Substitutions in an antibody Fv against a Lactobacillaceae antitoxin

The starting design was an antibody Fv that lay across the N-terminus and a neighboring helical surface of an antitoxin from Lactobacillaceae. All structures and binding outcomes here were computed, and none was measured.

Target sequence: MTTITTNLDNARHHLNKLTDDIIEFNDHVIVTKPNSENVVIMSEDEFRSWKETLYLLKSEENRQALNKSIDQLKSVSIKTLSAADWHRLND

Starting design: VH: EVQLVESGGGLVQPKGSLKLSCAASGFIFLLNYMNWVRQAPGKGLEWVARIELKMHNYATYYADSVKDRFTISRDDSQSMLYLQMNNLKTEDTAMYYCVRHAPLFIQLLFGEDKNYWGQGTLVTVSA VL: DIQMTQSTSSLSASLGDRVTISCRASQDIYNALNWYQQKPDGTVKVLIYYASTLASGVPSRFSGSGSGTDYSLTISNLEQEDIATYFCQQDRRYPWTFGGGTKLEIK

In silico complex, binder last:
């Protein structure tokens, strides 16, 4: 897979080839326009994969923040948690 | 900020093995493609191998000159790239560079440049 | 494989000069063209990607141009630190392929 850059006229004239290449090779196409108002063409499958990947990373980050807060509460509130209590929190 | 630090180079005999490492920092390693590129003494640059992302099932690609002898791998949890080199030949003597390649999505989202190179590690294969 | 050709293997110029280094691909690479600077100690820096996009921290005296099969790197107002070998590289298709390099010397 690769990223290429082309102008709007070339993209319009060769859209079938560019889109076939995107599907076959998983290319990404930057279509240049004036004033850096560029457009990106990519496969729907690749875009969906990026959405899912970023969603999972955000969820892992939120889970880590929650676990840190729980650890802070344990260090402040307790002197009496048993080993069984620790195991229950990790279920 | 961005750093790629190669290690594990050295002197090795023909038919021997060596494992190179590349420690990455200053960017989101698991979202970047990784490559090895080499340069034999007095020669041009040659691409060696590529490994893609978890979302691409860690697909790997090799230059014909190293196929079936070299294995690229990554450890996303440690931000480490590896190159296992087996059945080494004198023509494998080169400086080996670790090279980051940012996907377009990551370039746009985080402002990363397309490529970044480590300092290299020297591999010498001689009898 | 896509062949990359740098027809000039070495180049001599004076401080303050404007220098152009050419690179040709064996087929259209749709601006998937990078320029690298390799210093004498072997370190490699990215100067330009997408044929004309300046990498972060690279002085504006460097610029890239071209399309299709013909690309060039221009260095204006040469400085002593520009003593290096310059490589073009295509990433349109694997394997990545590099030009043979152009060694720049300052008179």
């Amino acid at each position: 897979m690769t990223t290429i850059t082309t102008n709007l006229d070339n993209a319009r004239h060769h859209l079938n080839k560019l889109t076939d290449d995107i599907i076959e090779f998983n290319d990404h196409v930057i279509v240049t326009k004036p004033n850096s108002e560029n457009v990106v063409i990519m496969s729907e499958d690749e875009f969906r994969s990026w959405k899912e990947t970023l969603y999972l990373l955000k969820s892992e980050e939120n889970r880590q923040a929650l676990n840190k807060s729980i650890d802070q509460l344990k260090s402040v509130s307790i002197k009496t948690l048993s080993a069984a209590d620790w195991h229950r929190l990790n279920d | 900020e961005v750093q790629l630090v190669e290690s594990g180079g050295g002197l090795v005999q023909p038919k021997g093995s060596l494992k190179l490492s590349c420690a990455a920092s200053g960017f989101i390693f698991l979202l970047n493609y990784m490559n090895w590129v080499r340069q034999a003494p007095g020669k041009g640059l040659e691409w060696v191998a590529r490994i893609e992302l978890k979302m691409h099932n860690y697909a790997t690609y090799y230059a014909d000159s190293v196929k079936d002898r070299f294995t690229i791998s990554r450890d996303d949890s440690q931000s480490m790239l590896y190159l296992q080199m087996n059945n080494l030949k004198t023509e494998d003597t080169a400086m080996y560079y670790c090279v980051r390649h940012a996907p377009l999505f990551i370039q746009l989202l985080f402002g990363e440049d397309k490529n970044y190179w480590g300092q290299g590690t020297l591999v010498t294969v001689s009898a | 494989d896509i062949q990359m050709t740098q027809s000039t293997s070495s180049l001599s110029a004076s401080l303050g000069d404007r220098v152009t280094i050419s690179c040709r691909a064996s087929q259209d690479i749709y601006n998937a063209l990078n320029w690298y600077q390799q210093k004498p100690d072997g370190t490699v820096k990215v100067l330009i990607y997408y044929a004309s996009t300046l990498a972060s921290g690279v002085p504006s005296r460097f610029s890239g141009s071209g399309s299709g099969t013909d690309y060039s790197l221009t260095i204006s107002n040469l400085e002593q630190e520009d003593i290096a070998t310059y490589f073009c590289q295509q990433d349109r298709r694997y394997p990545w392929t590099f030009g043979g390099g152009t060694k720049l010397e300052i008179k």

Numbering is sequential along each chain, and binder residues are identified by chain. The heavy-chain loops surrounded target W50, reached along its helix to L54 and L57, and covered target M1. Heavy-chain L104 rested on strand residues T3, H28, I30 and V40 of the target. Light-chain Y30 made a backbone hydrogen bond with target T5, while light-chain R92 and R93 faced an acidic patch at target D21 and D27. Each variant was compared with its parent, the best design up to that point.

1. Heavy-chain Y33E and M55I with light-chain Y30G had an unfavorable predicted effect on binding, and the parent stayed. Heavy-chain I55 added target T53 to its contacts, but heavy-chain E33 only grazed target M1. Light-chain G30 kept the backbone bond to target T5 with no side chain left to cover I4. Uncovering these hydrophobic residues probably outweighed the gain.

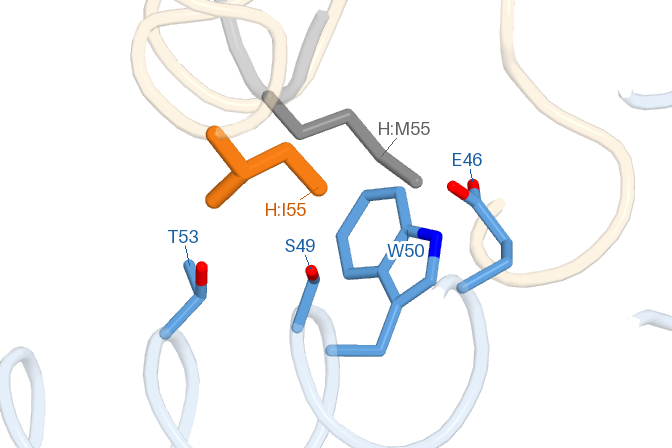
Heavy-chain M55I beside target S49, W50 and T53, with the old side chain gray, the new one orange and target residues blue. The close-ups each come from a single predicted structure, whose polar contacts are dashed; some don't hold up in repeat predictions, and the text doesn't count them.

2. Predicted affinity following heavy-chain R50Y and F105V with light-chain Y30L turned out higher, and this variant became the parent. Heavy-chain V105 held target W50 but gave up L54, while light-chain L30 preserved the contacts with target I4 and T5. Heavy-chain position 50 stayed marginal to target M1. New hydrogen bonds to target T2, T3 and T5 suggested a better fit along that strand, though no single substitution could be credited.

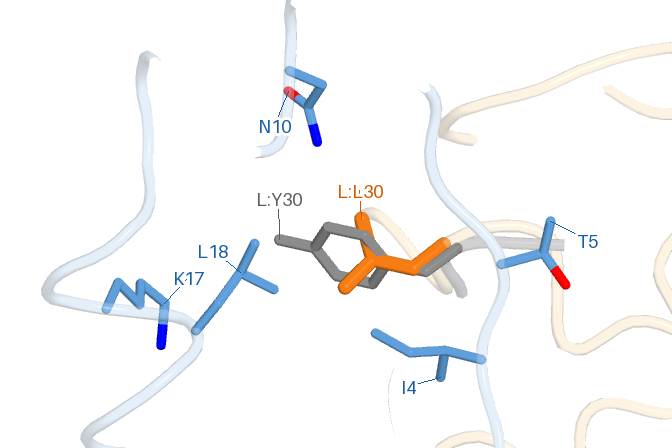
Light-chain Y30L with target I4, T5 and L18.

3. As far as binding the target went, heavy-chain Y33F and H101E were predicted to be beneficial, and both were carried forward. Heavy-chain F33 still lay against target M1, and heavy-chain E101 now brushed it. A ring without a hydroxyl may suit methionine, and a carboxylate may suit the nearby amino terminus, but the contacts changed too little to settle this.

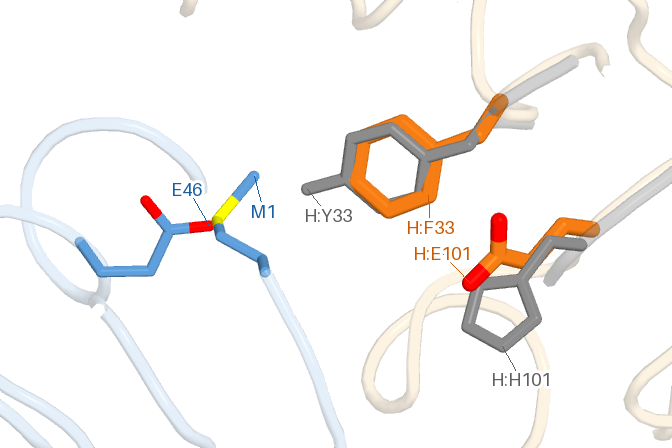
Heavy-chain Y33F and H101E near target M1 and E46.

4. When heavy-chain P103L and V105I were applied, modelled binding weakened sharply, so the parent was kept. Both new residues touched target W50, and heavy-chain L103 also reached M1, yet hydrogen bonds to target M1, T2 and T5 disappeared. Proline restrains the backbone, and replacing it may have unsettled CDR-H3.

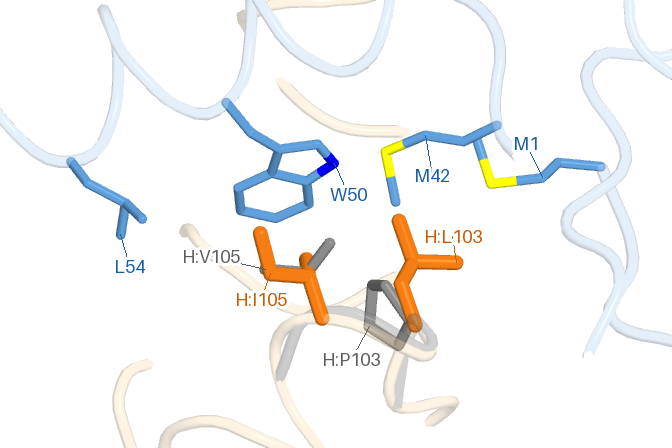
Heavy-chain P103L and V105I with target M1, W50 and L54.

5. For heavy-chain V105F with light-chain D91H, predicted binding was lower, and neither was retained. Heavy-chain F105 extended from target W50 to F47 and L54. Light-chain H91 hydrogen-bonded to target T2, but light-chain R92, R93 and Y94 lost their contacts with that threonine. The histidine may simply have displaced its neighbors, and the broader hydrophobic contact did not rescue the pair.

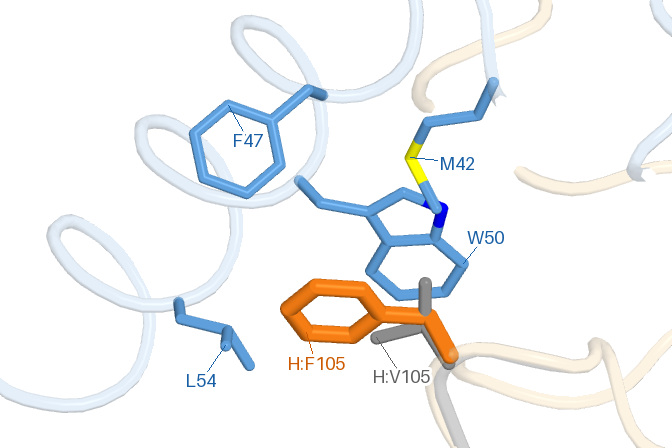
Heavy-chain V105F among target F47, W50 and L54.

6. The computed effect of heavy-chain L30D and L104Y on binding was unfavorable, leaving the parent in place. Heavy-chain D30 lost target L57, as did the adjacent heavy-chain L31, which is understandable for a charge placed beside a leucine. Heavy-chain Y104 kept target T3, I30 and V40 but no longer met H28.

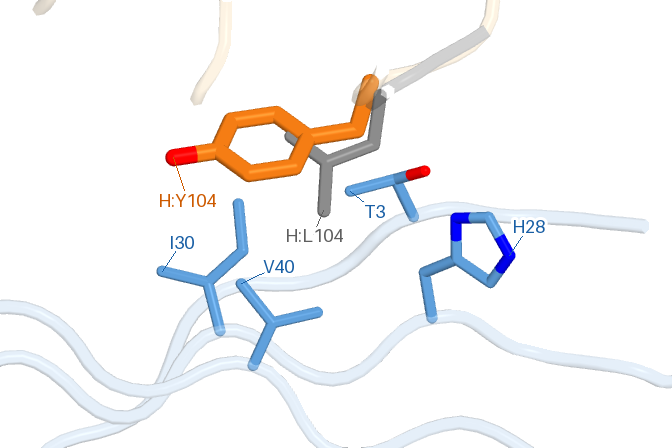
Heavy-chain L104Y against target T3, H28, I30 and V40.

7. Modelled affinity following light-chain L33F, A51S and Y94P came out higher, making this the new parent. None of the new side chains made steady contact with the target, and light-chain position 94 actually gave up target T2. Light-chain D91 regained a backbone hydrogen bond to T2, while several heavy-chain contacts lapsed. The contacts did not explain the gain, which may have come from loop shape.

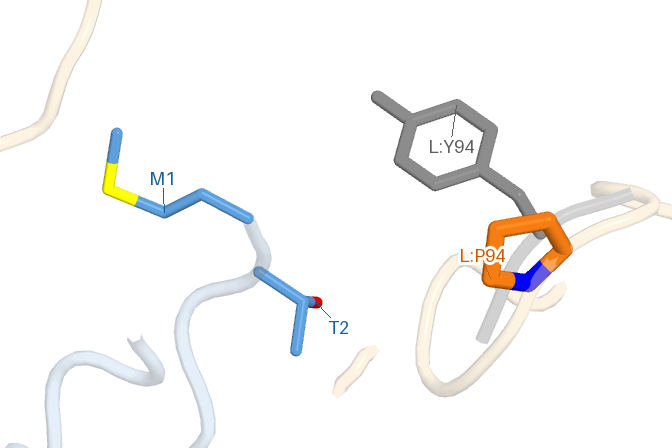
Light-chain Y94P near target M1 and T2.

8. For binding, heavy-chain P103F and V105T with light-chain I29R were predicted to be strongly detrimental, and the parent stood. Heavy-chain F103 left target W50 for M1, T2 and H28, so that W50 lost the proline and faced a more polar heavy-chain T105. Light-chain R29, like the isoleucine, hardly reached target I4. Light-chain R92 lost target I4 and D21, suggesting that the disturbance had spread.

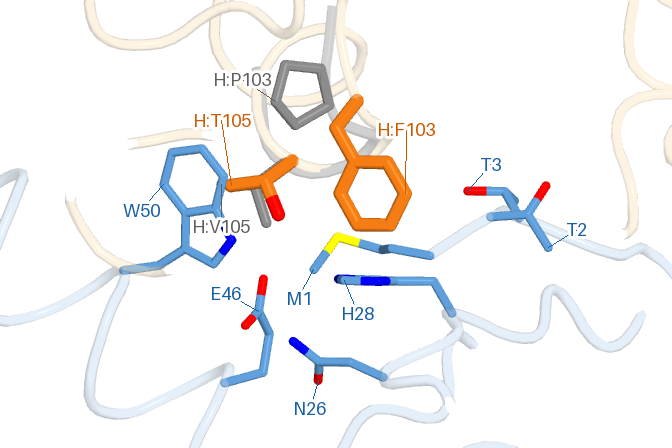
Heavy-chain P103F and V105T with target M1, T2, H28 and W50.

9. With heavy-chain M55Y and light-chain D91T applied, the hold on the target was predicted to weaken greatly, and both were dropped. Light-chain T91 kept the backbone bond to target T2. Heavy-chain Y55, however, abandoned target S49 and W50 for T53. A rigid ring probably could not follow the methionine's path along the helix, although losing the aspartate may also have mattered.

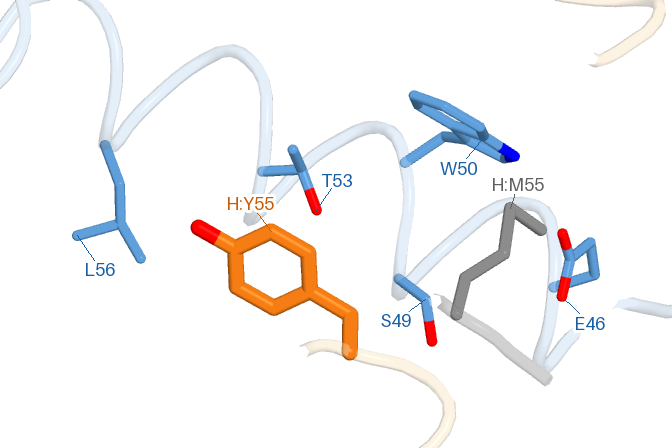
Heavy-chain M55Y alongside target S49, W50 and T53.

10. For heavy-chain I28Y with light-chain N31S and R93M, computed binding was lower, so the parent remained. Heavy-chain Y28 kept target L57 and added a hydrogen bond to E61. Against that, light-chain S31 lost the bond to the target T5 backbone, and light-chain M93 gave up both the salt bridges to target D21 and D27 and the contact with F25. These losses likely dominated.

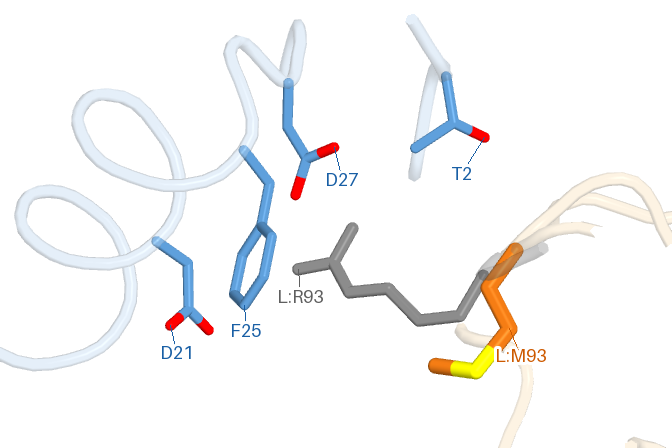
Light-chain R93M near target D21, F25 and D27.

11. Heavy-chain F33Y and V105F with light-chain L30Y, all reversions to the starting residues, had an unfavorable predicted effect and were not kept. The tyrosines made the same contacts as the residues they replaced, and heavy-chain F105 added target F47 and L54. The contacts therefore offered no explanation, and touching more of the target was evidently not enough.

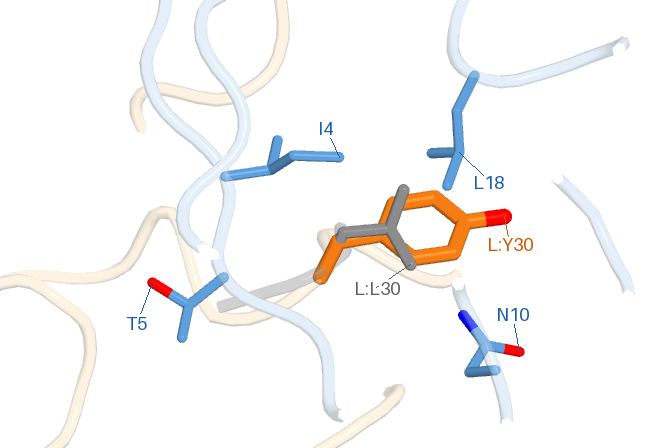
Light-chain L30Y with target I4, T5 and L18.

12. Predicted affinity following heavy-chain M55L and L104A with light-chain Y50R turned out lower, and the parent was unchanged. Heavy-chain L55 kept target S49 and W50 and added T53. Heavy-chain A104 touched target T3 and H28 but fell short of I30 and V40, while light-chain R50 kept target I30 and lost T3. Thinner hydrophobic cover over the strands was the likely cost.

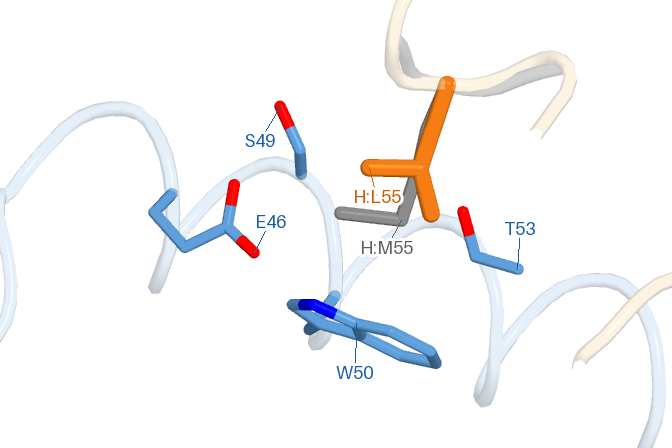
Heavy-chain M55L beside target S49, W50 and T53.

13. As far as modelled binding went, heavy-chain Y50M with light-chain L30I and R93L was detrimental, and the variant was set aside. Light-chain I30 reproduced the leucine's contacts, and heavy-chain M50 lost only a glancing touch on target M1. The clearest change was at light-chain L93, which had no charge to offer target D21 and D27 and also lost F25.

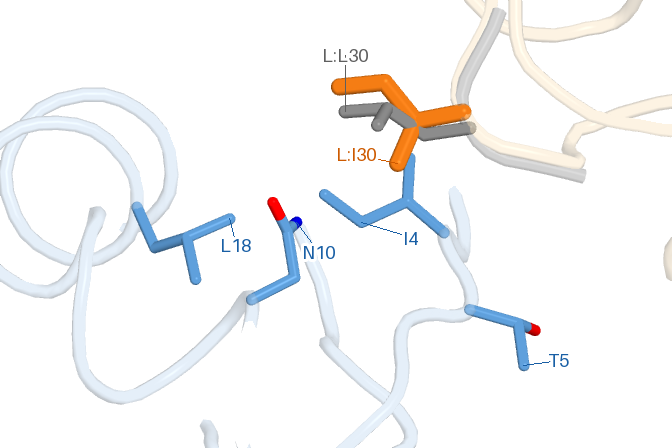
Light-chain L30I with target I4, T5 and L18.

14. When heavy-chain P103F and V105F were applied with light-chain N31I, predicted binding weakened severely, and the parent was kept. Heavy-chain F103 again turned from target W50 toward M1, T2 and H28, while heavy-chain L104 lost H28, perhaps crowded out. Heavy-chain F105 covered target W50 and L54. Light-chain I31 still touched target T5, but its side chain could not hydrogen-bond to the backbone there.

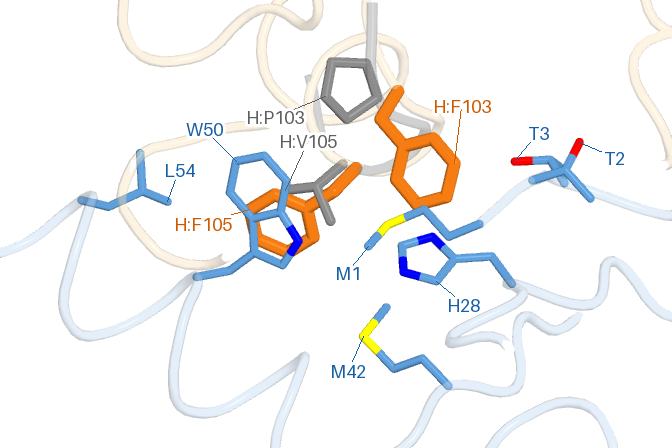
Heavy-chain P103F and V105F with target M1, T2, H28, W50 and L54.

15. For light-chain L30F, N31H and R93Y, expected binding was lower, and none was carried forward. Light-chain F30 kept the existing contacts, but light-chain H31 lost the hydrogen bond to target T5. Light-chain Y93 made no steady contact, and light-chain R92 let go of target D21, so the acidic patch was left with little compensating charge.

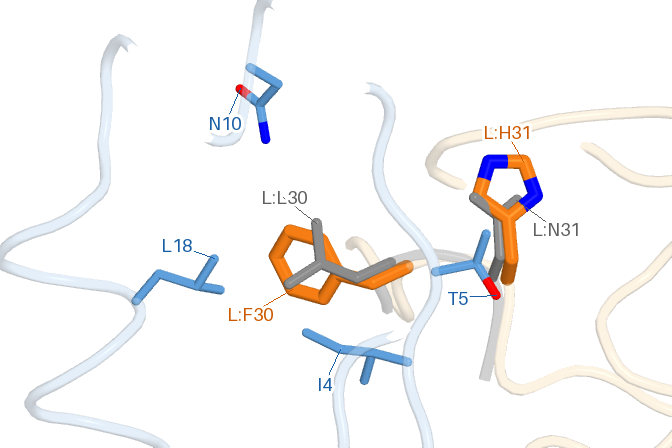
Light-chain L30F and N31H near target I4, T5 and N10.

16. Heavy-chain E52L with light-chain R92Y was about neutral for predicted binding and did not replace the parent. Heavy-chain L52 lost the hydrogen bond to the target M1 backbone. Light-chain Y92 stayed on target I4 but gave up the salt bridges to D21 and D27. Those interactions seemed dispensable, perhaps because light-chain R93 still served the same aspartates, though opposing effects could have cancelled.

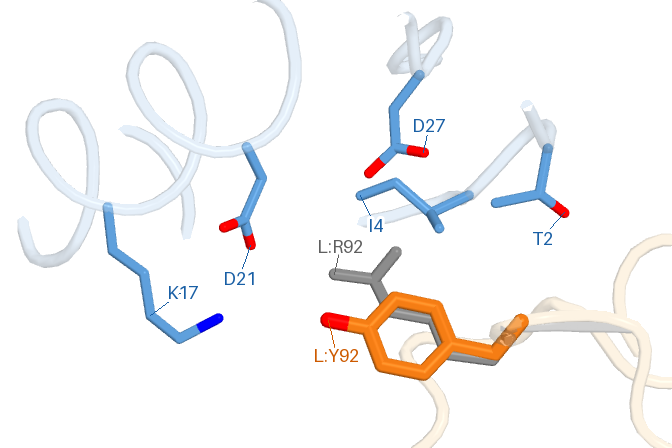
Light-chain R92Y with target I4, D21 and D27.

17. Computed affinity following heavy-chain H56R and L104M with light-chain A32S turned out far lower, and the parent stood. Heavy-chain R56 turned a hydrogen bond with target E46 into a salt bridge but left M1, as did heavy-chain E52. Heavy-chain M104 traded target I30 for T3, and light-chain S32 bonded to the target T3 backbone. The new polar contacts apparently could not make up for poorer packing on M1 and I30.

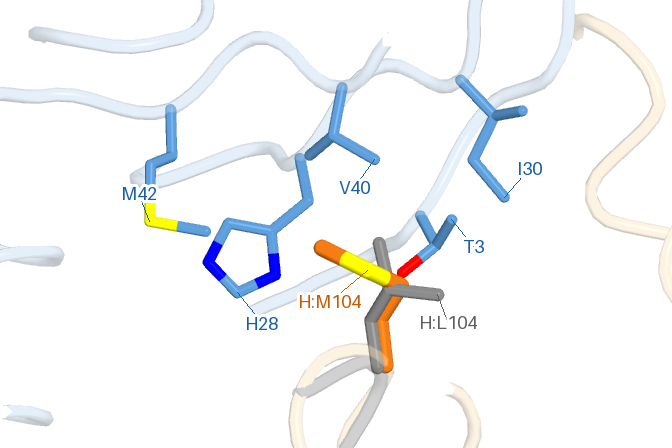
Heavy-chain L104M with target T3, H28, I30 and V40, the old binder laid onto the new pose.

The best design was variant 7, with a confidently modelled interface and far better predicted binding than the start. It carried heavy-chain Y33F, R50Y, H101E and F105V, and light-chain Y30L, L33F, A51S and Y94P.

Final design: VH: EVQLVESGGGLVQPKGSLKLSCAASGFIFLLNFMNWVRQAPGKGLEWVAYIELKMHNYATYYADSVKDRFTISRDDSQSMLYLQMNNLKTEDTAMYYCVREAPLVIQLLFGEDKNYWGQGTLVTVSA VL: DIQMTQSTSSLSASLGDRVTISCRASQDILNAFNWYQQKPDGTVKVLIYYSSTLASGVPSRFSGSGSGTDYSLTISNLEQEDIATYFCQQDRRPPWTFGGGTKLEIK

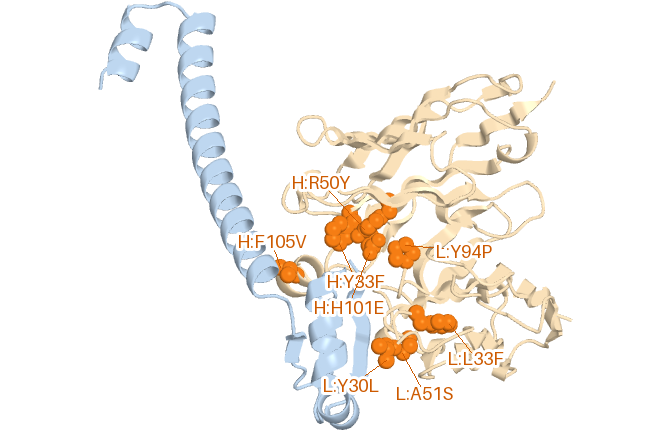
The whole final complex, with the target pale blue, the binder pale orange and side chains that differ from the start as orange spheres.

Because substitutions always came in groups, preferences at single positions remain inferences. On the target's helix, the predictions favor a close hydrophobic collar around W50, made of heavy-chain L53, M55, P103, V105 and I106, with aliphatic residues covering target L57. Target M1 is best served by the rings of heavy-chain F33 and H56, and the strand surface at target H28, I30 and V40 by heavy-chain L104 with light-chain Y50 alongside.

Along the target's first strand, the predictions favor leucine at light-chain 30 over target I4, backbone pairing with T5, and the hydrogen-bonding amide of light-chain N31. The acidic patch at target D21 and D27 calls for a positive charge, with arginine at light-chain 93 apparently mattering more than at 92.

The models argue against replacing heavy-chain P103 with a bulkier residue, putting a ring at heavy-chain 55 or 105, changing heavy-chain L104, or bringing acidic side chains onto hydrophobic contacts. Above all, they disfavor giving up an established fit for an extra contact elsewhere.